Design review of a nanobody against a DUF1795 domain-containing protein

The target is a DUF1795 domain-containing protein from Oscillospiraceae.

Target sequence: MIGGNYMLQFAGGRFSAHGVSFTMPDGFYLHDEMFHPFALCCLSPNQRVYITVEIAPDGREVLSGLQALFEENPSLHPASVVRPITVNATRGYDVLYDCNNISYYQARLRFAGGQIVTCIAQCEQQSGMDLRENTAVQALLHTIRAE

Starting nanobody, numbered sequentially along the chain: QVQLQESGGGLVMTGGSLRLSCAVSGRTSSPKIMAWFRQAPGKEREFVSGMWWDDGSTYSADSVKDRFTISRDKTKNTVYLQMNSLKPEDTAVYYCAASVIDSRALLKGDRFYDYWGQGTQVTVSS

A model of the two together, with the target as the first chain:
């Protein structure tokens, strides 16, 4: 059983909070070691890809927040520029980076209501996996929508 | 990089209290997530208590949640673990851990923490 309180609601195959919803990628299952309000972590059947999604009701400006991440944490090694993205007409930014043999992909989307959705995917760096192009990561991103 | 140094461990009688400290230093101001883990002899390392640095929200393992409290002093860049009503089964090496990733969902898994202290021994005797 999950060892904490999830504040995400689950209905109709979708997880939701703050007027935003998403679905897990096909075949993924919940990681029961993780807890924080309005967030969940799920992982692939072979346990090599972790995807964390958080829905915050508000937050910092997305671009400056991602740029500050690297300025504040020199151990994070950018593997791409921070670039603009659009997912289902919602604008945001994404970036690839590495730390301690773990590869990361992070996308942040800002909704008109002020909500910030943060999606972080990770895997072992030596796997050589391109998380930005990972099918499950992209599938999850394209399920994120305002209700 | 981020460096973590635990202190405050020692020998204490059952029912006693200890306060562990974790000094955070390095080029960055503070990590995004801080946690305490522990490892008893012959056991796997386990999550004890964690905190999201910016808003101060916390979560503790069920086995300690009524007895242990994680806290912070942003001014001193220090994280604390107040351990009350200690039991022999709390005997372990306690580790401070930090993640610099701004993820609010991954707290309990030790693989998600980038930096670790060297540990401090806590021994609870009868």
């Amino acid at each position: 059983m999950i060892g904490g309180n999830y504040m995400l609601q689950f209905a109709g195959g979708r997880f939701s909070a703050h007027g935003v919803s998403f679905t897990m990628p096909d075949g993924f299952y919940l990681h029961d070691e993780m807890f924080h309000p309005f967030a969940l972590c799920c992982l692939s059947p072979n346990q090599r890809v972790y995807i964390t999604v958080e829905i915050a009701p508000d937050g910092r400006e997305v671009l400056s927040g991602l740029q500050a991440l690297f300025e504040e944490n020199p151990s994070l090694h950018p593997a791409s520029v921070v670039r603009p993205i659009t997912v289902n007409a919602t604008r945001g930014y994404d970036v690839l980076y590495d730390c301690n043999n773990i590869s990361y992909y992070q996308a942040r989307l800002r909704f008109a209501g002020g909500q910030i959705v943060t999606c972080i995917a990770q895997c072992e760096q030596q796997s050589g996996m391109d998380l930005r192009e990972n099918t499950a990561v992209q599938a999850l991103l394209h399920t994120i929508r305002a209700e | 990089q981020v460096q973590l140094q635990e202190s405050g461990g020692g020998l204490v009688m059952t029912g006693g209290s200890l306060r562990l400290s974790c000094a955070v230093s390095g080029r960055t101001s503070s990590p995004k997530i801080m946690a305490w883990f522990r490892q008893a002899p012959g056991k796997e390392r386990e999550f004890v208590s964690g905190m999201w640095w910016d808003d101060g929200s916390t979560y503790s393992a069920d086995s300690v949640k009524d007895r242990f409290t994680i806290s912070r002093d942003k001014t001193k860049n220090t994280v604390y673990l107040q351990m009350n009503s200690l039991k022999p089964e709390d005997t372990a090496v306690y580790y401070c851990a930090a993640s610099v990733i701004d993820s609010r969902a991954l707290l309990k898994g030790d693989r998600f923490y980038d930096y670790w202290g060297q540990g401090t021994q806590v021994t609870v005797s009868s």

Every structure and binding effect described here is computed, not measured.

The first candidate makes two substitutions in the binder, T28R in CDR1 and V100D in CDR3. The starting design, which is the current lead, cannot be placed reliably on the target, so its residues have no assignable contacts. In the predictions, this variant looks like a worse binder than the current lead. It has no dependable placement either, so the loss is unexplained and both new charges are dropped.

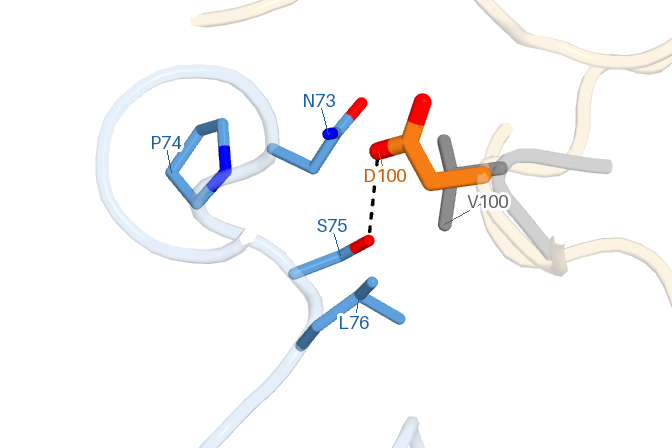
V100D is shown with target N73, P74, S75 and L76, with the old side chain gray, the new one orange and target residues blue, as in all close-ups. These views use one predicted model apiece and draw its polar contacts as dashes; the discussion ignores those that don't recur across predictions.

The next candidate pairs Y59D in CDR2 with R111G in CDR3, trading a ring for an acid and removing a positive charge. It is predicted to show weaker binding than the current lead. Its position on the target is too uncertain to suggest why, and neither substitution is kept.

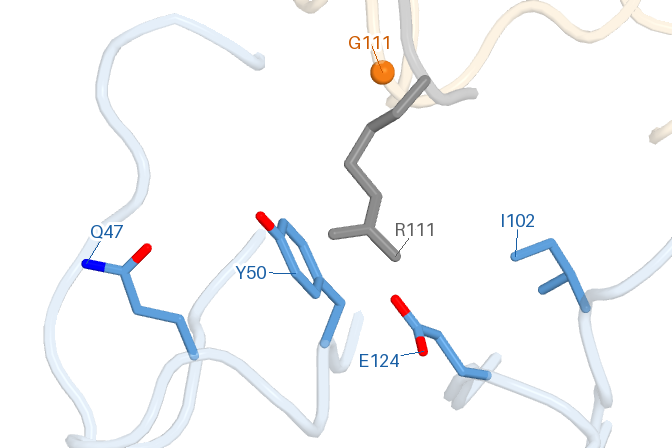
R111G is shown with target Q47, Y50, I102 and E124.

The R104M and L106F variant is built from the current lead by changing two CDR3 side chains. Toward the target, it is predicted to be neither stronger nor weaker. It does take up a definite position, with binder M104 against target T52 and E54, and binder F106 grazing target E33 and M34. These contacts bring no evident advantage, and the lead stands.

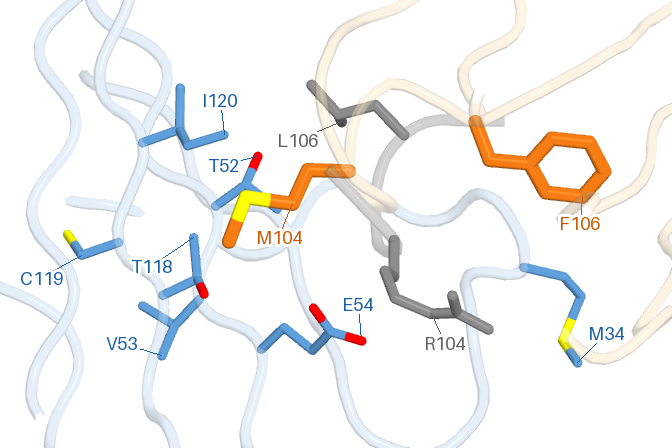
R104M and L106F are shown with target residues including M34, T52, E54 and I120.

Y59N in CDR2 and K108Q in CDR3 replace a ring and a positive charge with neutral amides. The prediction flags a possible affinity loss. No trustworthy interface emerges to account for it, and the pair is set aside.

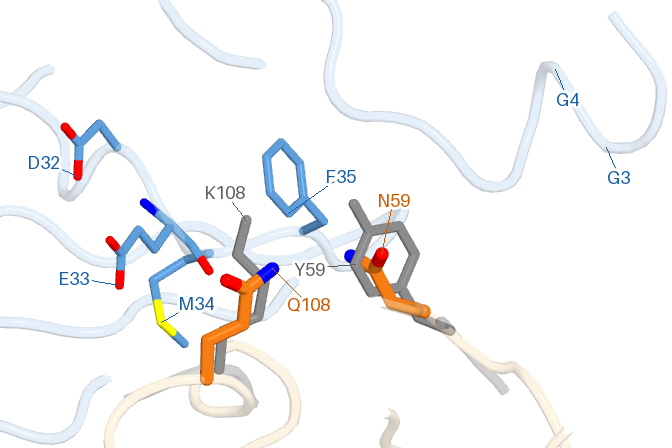
K108Q and Y59N are shown with target G3, G4 and D32 through F35.

R104A and K108M exchange two positive CDR3 residues for nonpolar ones. This variant is predicted to bind the target worse. With its placement unresolved, neither substitution can be singled out, and neither is carried forward.

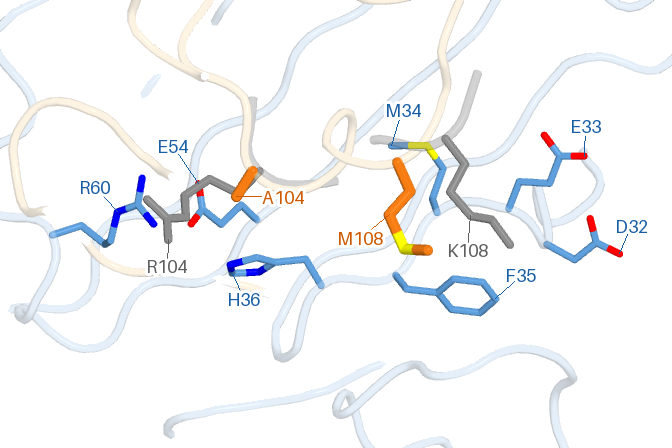
R104A and K108M are shown with target D32 through H36, E54 and R60.

K108M with R111G removes a different pair of positive charges from CDR3. The computed annotation is affinity-reducing. Again there are no reliable contacts to interpret, and the starting design remains the current lead.

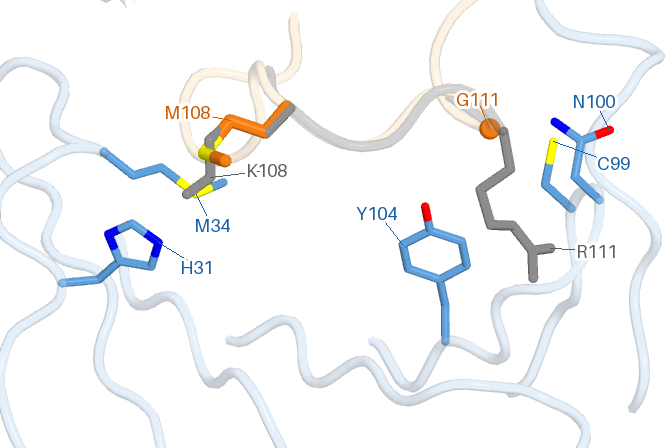
K108M and R111G are shown with target H31, M34, C99, N100 and Y104, with the old binder laid onto the new pose.

V100R and R104Y move an arginine earlier in CDR3 and put an aromatic ring in its former place. As modelled, the variant looks like a worse binder than the current lead. It finds no convincing seat on the target, leaving the cause open, and it is dropped.

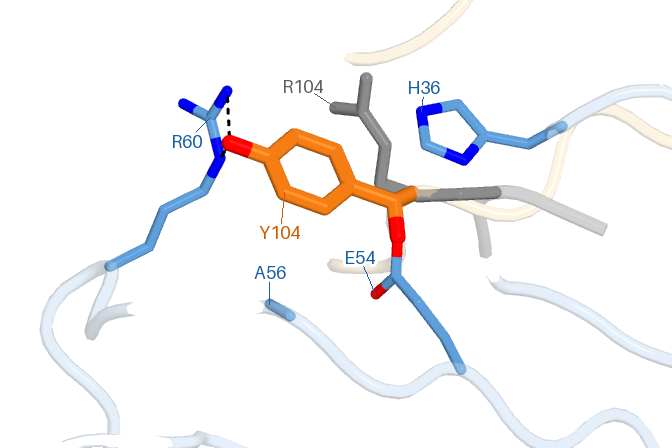
R104Y is shown with target H36, E54, A56 and R60.

W52K replaces a large CDR2 aromatic with a flexible, charged side chain, while L106F enlarges a hydrophobic residue in CDR3. Weaker binding than the current lead is expected. The binding geometry is too uncertain to explain this, and the lead is unchanged.

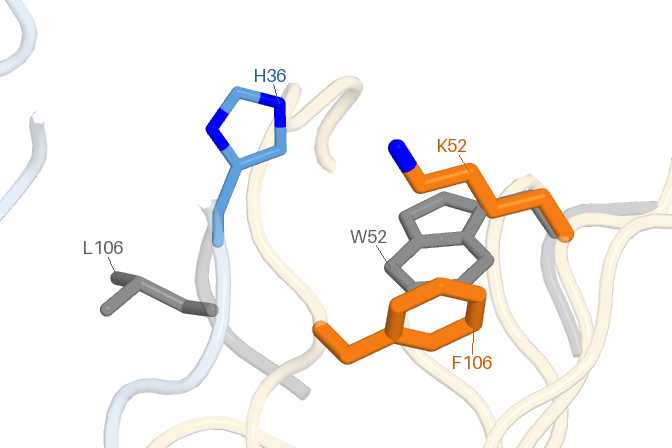
L106F and W52K are shown with target H36, with the old binder overlaid on the new pose.

The D114M variant is built from the current lead by replacing a CDR3 acid with a flexible, nonpolar residue. It is predicted to be the stronger binder and becomes the current lead. The nanobody now has a defined position, in which its M114 rests against target L76 and C99 and uses its backbone to hydrogen-bond to target N100. The gain belongs to this one substitution. A plausible reason is that aspartate is costly to strip of water beside these nonpolar residues, whereas methionine sits there comfortably.

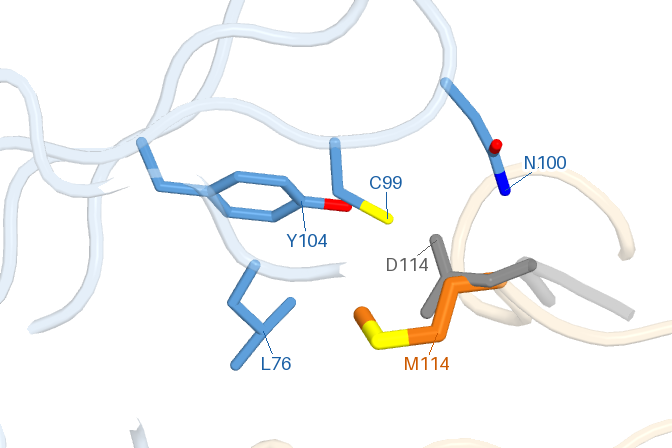
D114M is shown with target L76, C99, N100 and Y104.

S29H enlarges a CDR1 serine that only brushes target E72. The prediction flags a possible no-op for affinity. Binder H29 lies against target E72 and hydrogen-bonds to it. Elsewhere, binder Y59 moves from target F35 to M34, and binder D102 comes near the like charge of target E54. The new bond may be offset by that repulsion, or may simply replace bonds to water. Serine stays.

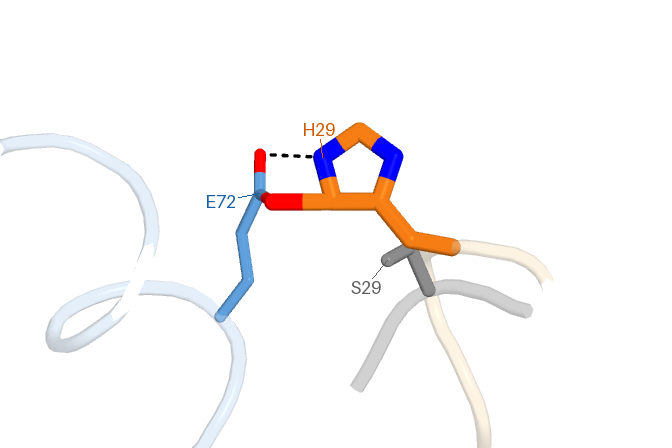
S29H is shown with target E72.

M114N puts a small amide in place of the CDR3 methionine that contacts target L76, C99 and N100. The variant is predicted to bind about as well as the current lead. Binder N114 loses target L76, keeps the other contacts, and adds hydrogen bonds to the backbone of target C99 and to target Y104. The nanobody also shifts, bringing its I101 against target L76 while its D102 loses a salt bridge to target R108. Since asparagine resembles aspartate without the charge, the earlier gain probably owes more to removing the acid than to methionine itself. M114 is retained.

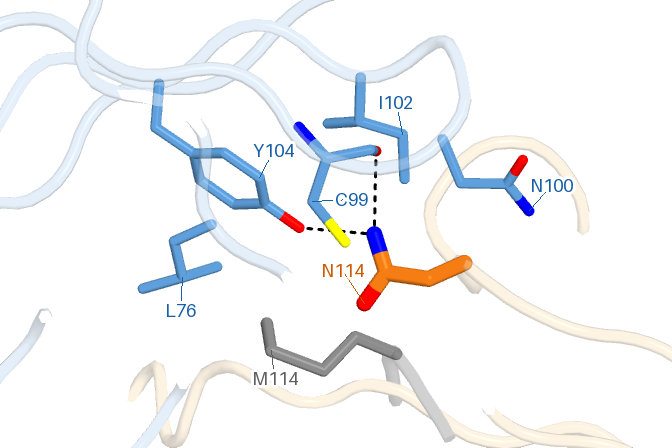
M114N is shown with target L76, C99, N100, I102 and Y104.

The next candidate combines Y59W and R111Y. In the current lead, binder Y59 in CDR2 leans on target F35, and binder R111 in CDR3 lies against target Y50 and hydrogen-bonds to it. In the predictions, the variant looks like a far worse binder. The defined placement disappears altogether. Tyrosine may lack the reach and charge needed at binder position 111, or tryptophan may fit poorly at 59, but the pair does not separate these possibilities. Both are rejected.

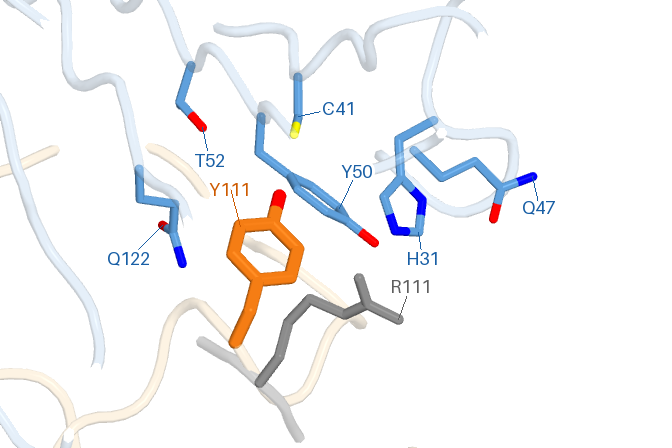
R111Y is shown with target H31, C41, Q47, Y50, T52 and Q122.

S99R and S103N replace two CDR3 serines. Binder S99 has no persistent contact with the target, and S103 only skims target T52, E54 and I120. The variant is expected to show stronger binding, and it becomes the current lead. Binder N103 fits against target T52 and I120 and hydrogen-bonds to target Q122, while R99 still has no lasting partner. Binder I101 and A105 gain contacts with target L76 and L40, respectively, although binder D102 trades its salt bridge to target R108 for proximity to target E54. The closer fit at 103 may help, but so might an indirect effect of R99 on the loop, and neither can take the credit alone.

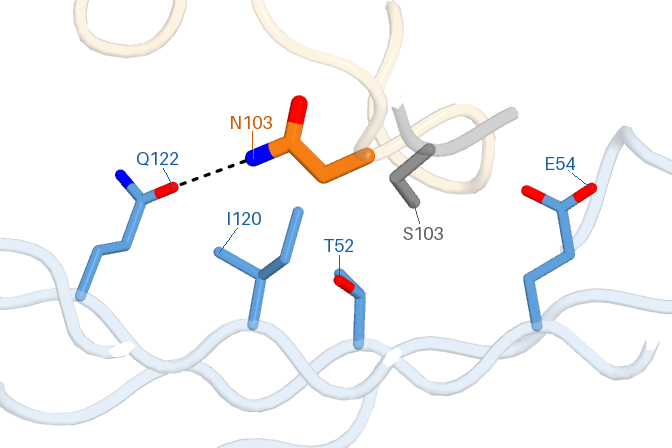
S103N is shown with target T52, E54, I120 and Q122.

N103S and L106K come next, both in CDR3. The first restores serine where asparagine meets target T52, I120 and Q122, and the second replaces a leucine lying against target C41 and T52. Built from the current lead, this variant is computed to be the stronger binder and takes its place. Binder S103 keeps the hydrogen bond to target Q122, while binder K106 lies along target Y50 and bonds through its backbone to target H31. The nanobody shifts, so that its I101 moves from target L76 to L69, its R104 engages target T52, and its W52 and Y59 leave target F35. The gain may come from this reseating as a whole, and asparagine at 103 appears dispensable.

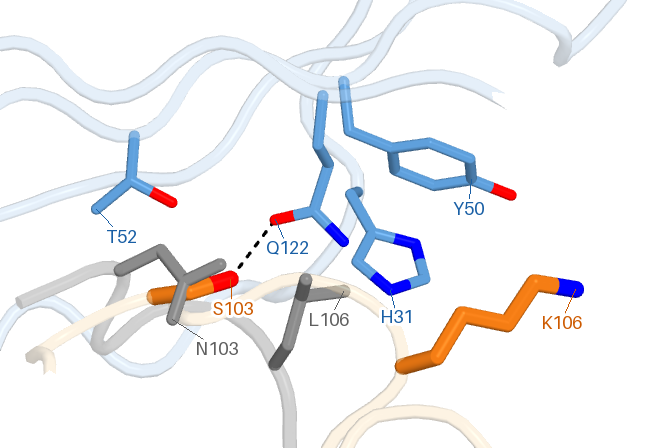
L106K and N103S are shown with target H31, Y50, T52 and Q122, with the old binder laid onto the new pose.

T28S removes a methyl group from a CDR1 residue in marginal contact with target E72 and N73. The prediction flags this as possibly making no difference to affinity. Binder S28 has no consistent contact, while neighbouring R27 gains a salt bridge to target E72. This edge of the interface seems to tolerate small changes, and T28 stays.

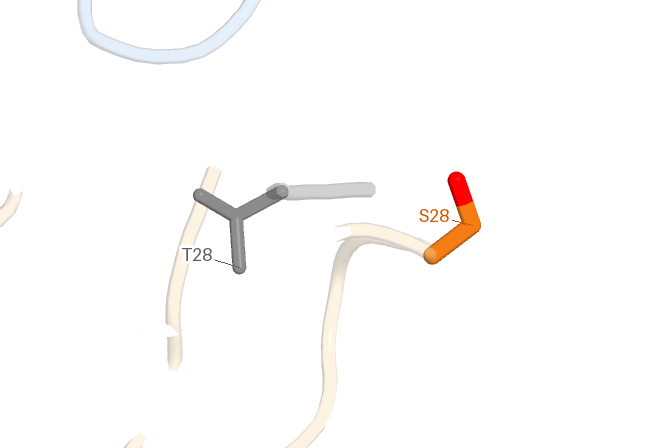
T28S is shown with the old binder overlaid on the new pose and no target residue near enough to draw.

S103N and L107I alter the CDR3 serine bonded to target Q122 and a leucine that just reaches target M34. The variant is predicted to bind worse than the current lead. Binder N103 gives up target Q122 to contact and hydrogen-bond to target Y104, and binder I107 settles against target F35. Asparagine may suit the reseated loop less well than the earlier arrangement, or the beta-branched isoleucine may strain the backbone. Neither is kept.

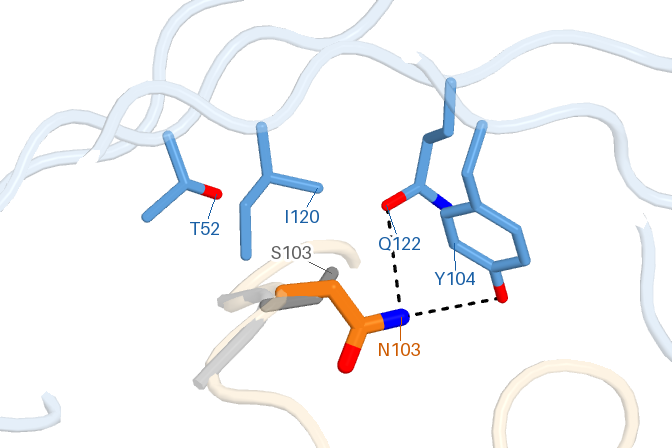
S103N is shown with target T52, Y104, I120 and Q122.

Another candidate pairs S103N with W52Y, changing the same serine along with the CDR2 tryptophan that rests on target M34. The computed annotation is affinity-neutral. Binder Y52 meets target H36, and binder N103 again leaves target Q122 for Y104. Binder D55 and V100 gain contacts with target P37 and L76, while binder A105 and Y113 lose theirs with target Q122 and N100. These exchanges may cancel, or L107I may have caused most of the preceding loss. The current lead is unchanged.

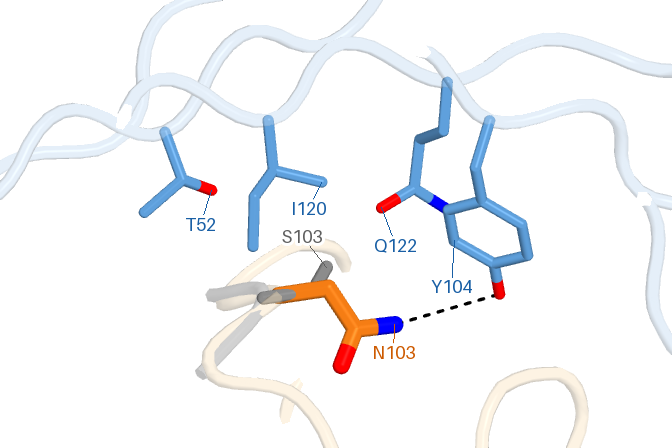
S103N in this candidate is shown with target T52, Y104, I120 and Q122.

The best design overall carries S99R, L106K and D114M. It is predicted to bind far better than the starting design, with moderate confidence in the modelled interface.

Final sequence: QVQLQESGGGLVMTGGSLRLSCAVSGRTSSPKIMAWFRQAPGKEREFVSGMWWDDGSTYSADSVKDRFTISRDKTKNTVYLQMNSLKPEDTAVYYCAARVIDSRAKLKGDRFYMYWGQGTQVTVSS

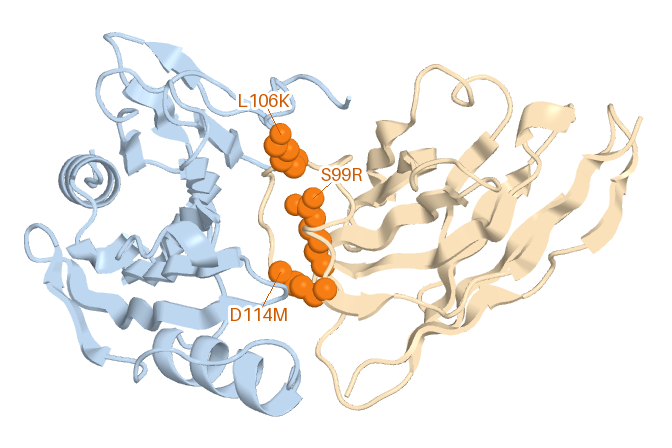
The whole final complex is shown with the target pale blue, the binder pale orange and the side chains that differ from the start as orange spheres.

The predictions favor a binder that engages this target mainly through CDR3. The clearest preference is for an uncharged side chain at binder position 114, beside target L76 and C99, where methionine and asparagine serve about equally and aspartate is best avoided. They also favor serine at 103, bonded to target Q122, together with lysine at 106, along target Y50. That support applies to the pair. Binder R99 likewise arrives in a favorable pair, but has no steady contact and no isolated benefit.

The rest of the modelled interface suggests what to preserve. Binder I101, which is never varied, supplies a hydrophobic side chain among target L69, Y97, Y104 and I120. Binder R104 spans target H36 and T52, and the small A105 sits against target Y50 and Q122. Binder R111 offers length and positive charge, forming a salt bridge with target E124, bonding to the backbone of target N100 and joining binder F112 against target I102. Binder V100 and Y115 meet target N73. Outside CDR3, the binder's aromatic W52 and Y59 cover target M34, and its S29 bonds to target E72. Binder D102 remains near the like charge of target E54, so a neutral residue there is an untested possibility.

The predictions argue for caution in replacing binder Y59, V100, K108 or R111. Every candidate that changes one of them fares worse, Y59W with R111Y by a large margin, although each carries two substitutions and most are made before the binder has a defined position. The single substitutions at CDR1 positions 28 and 29 leave predicted binding about the same, so an extra polar contact at the rim is not by itself a reason to expect a gain.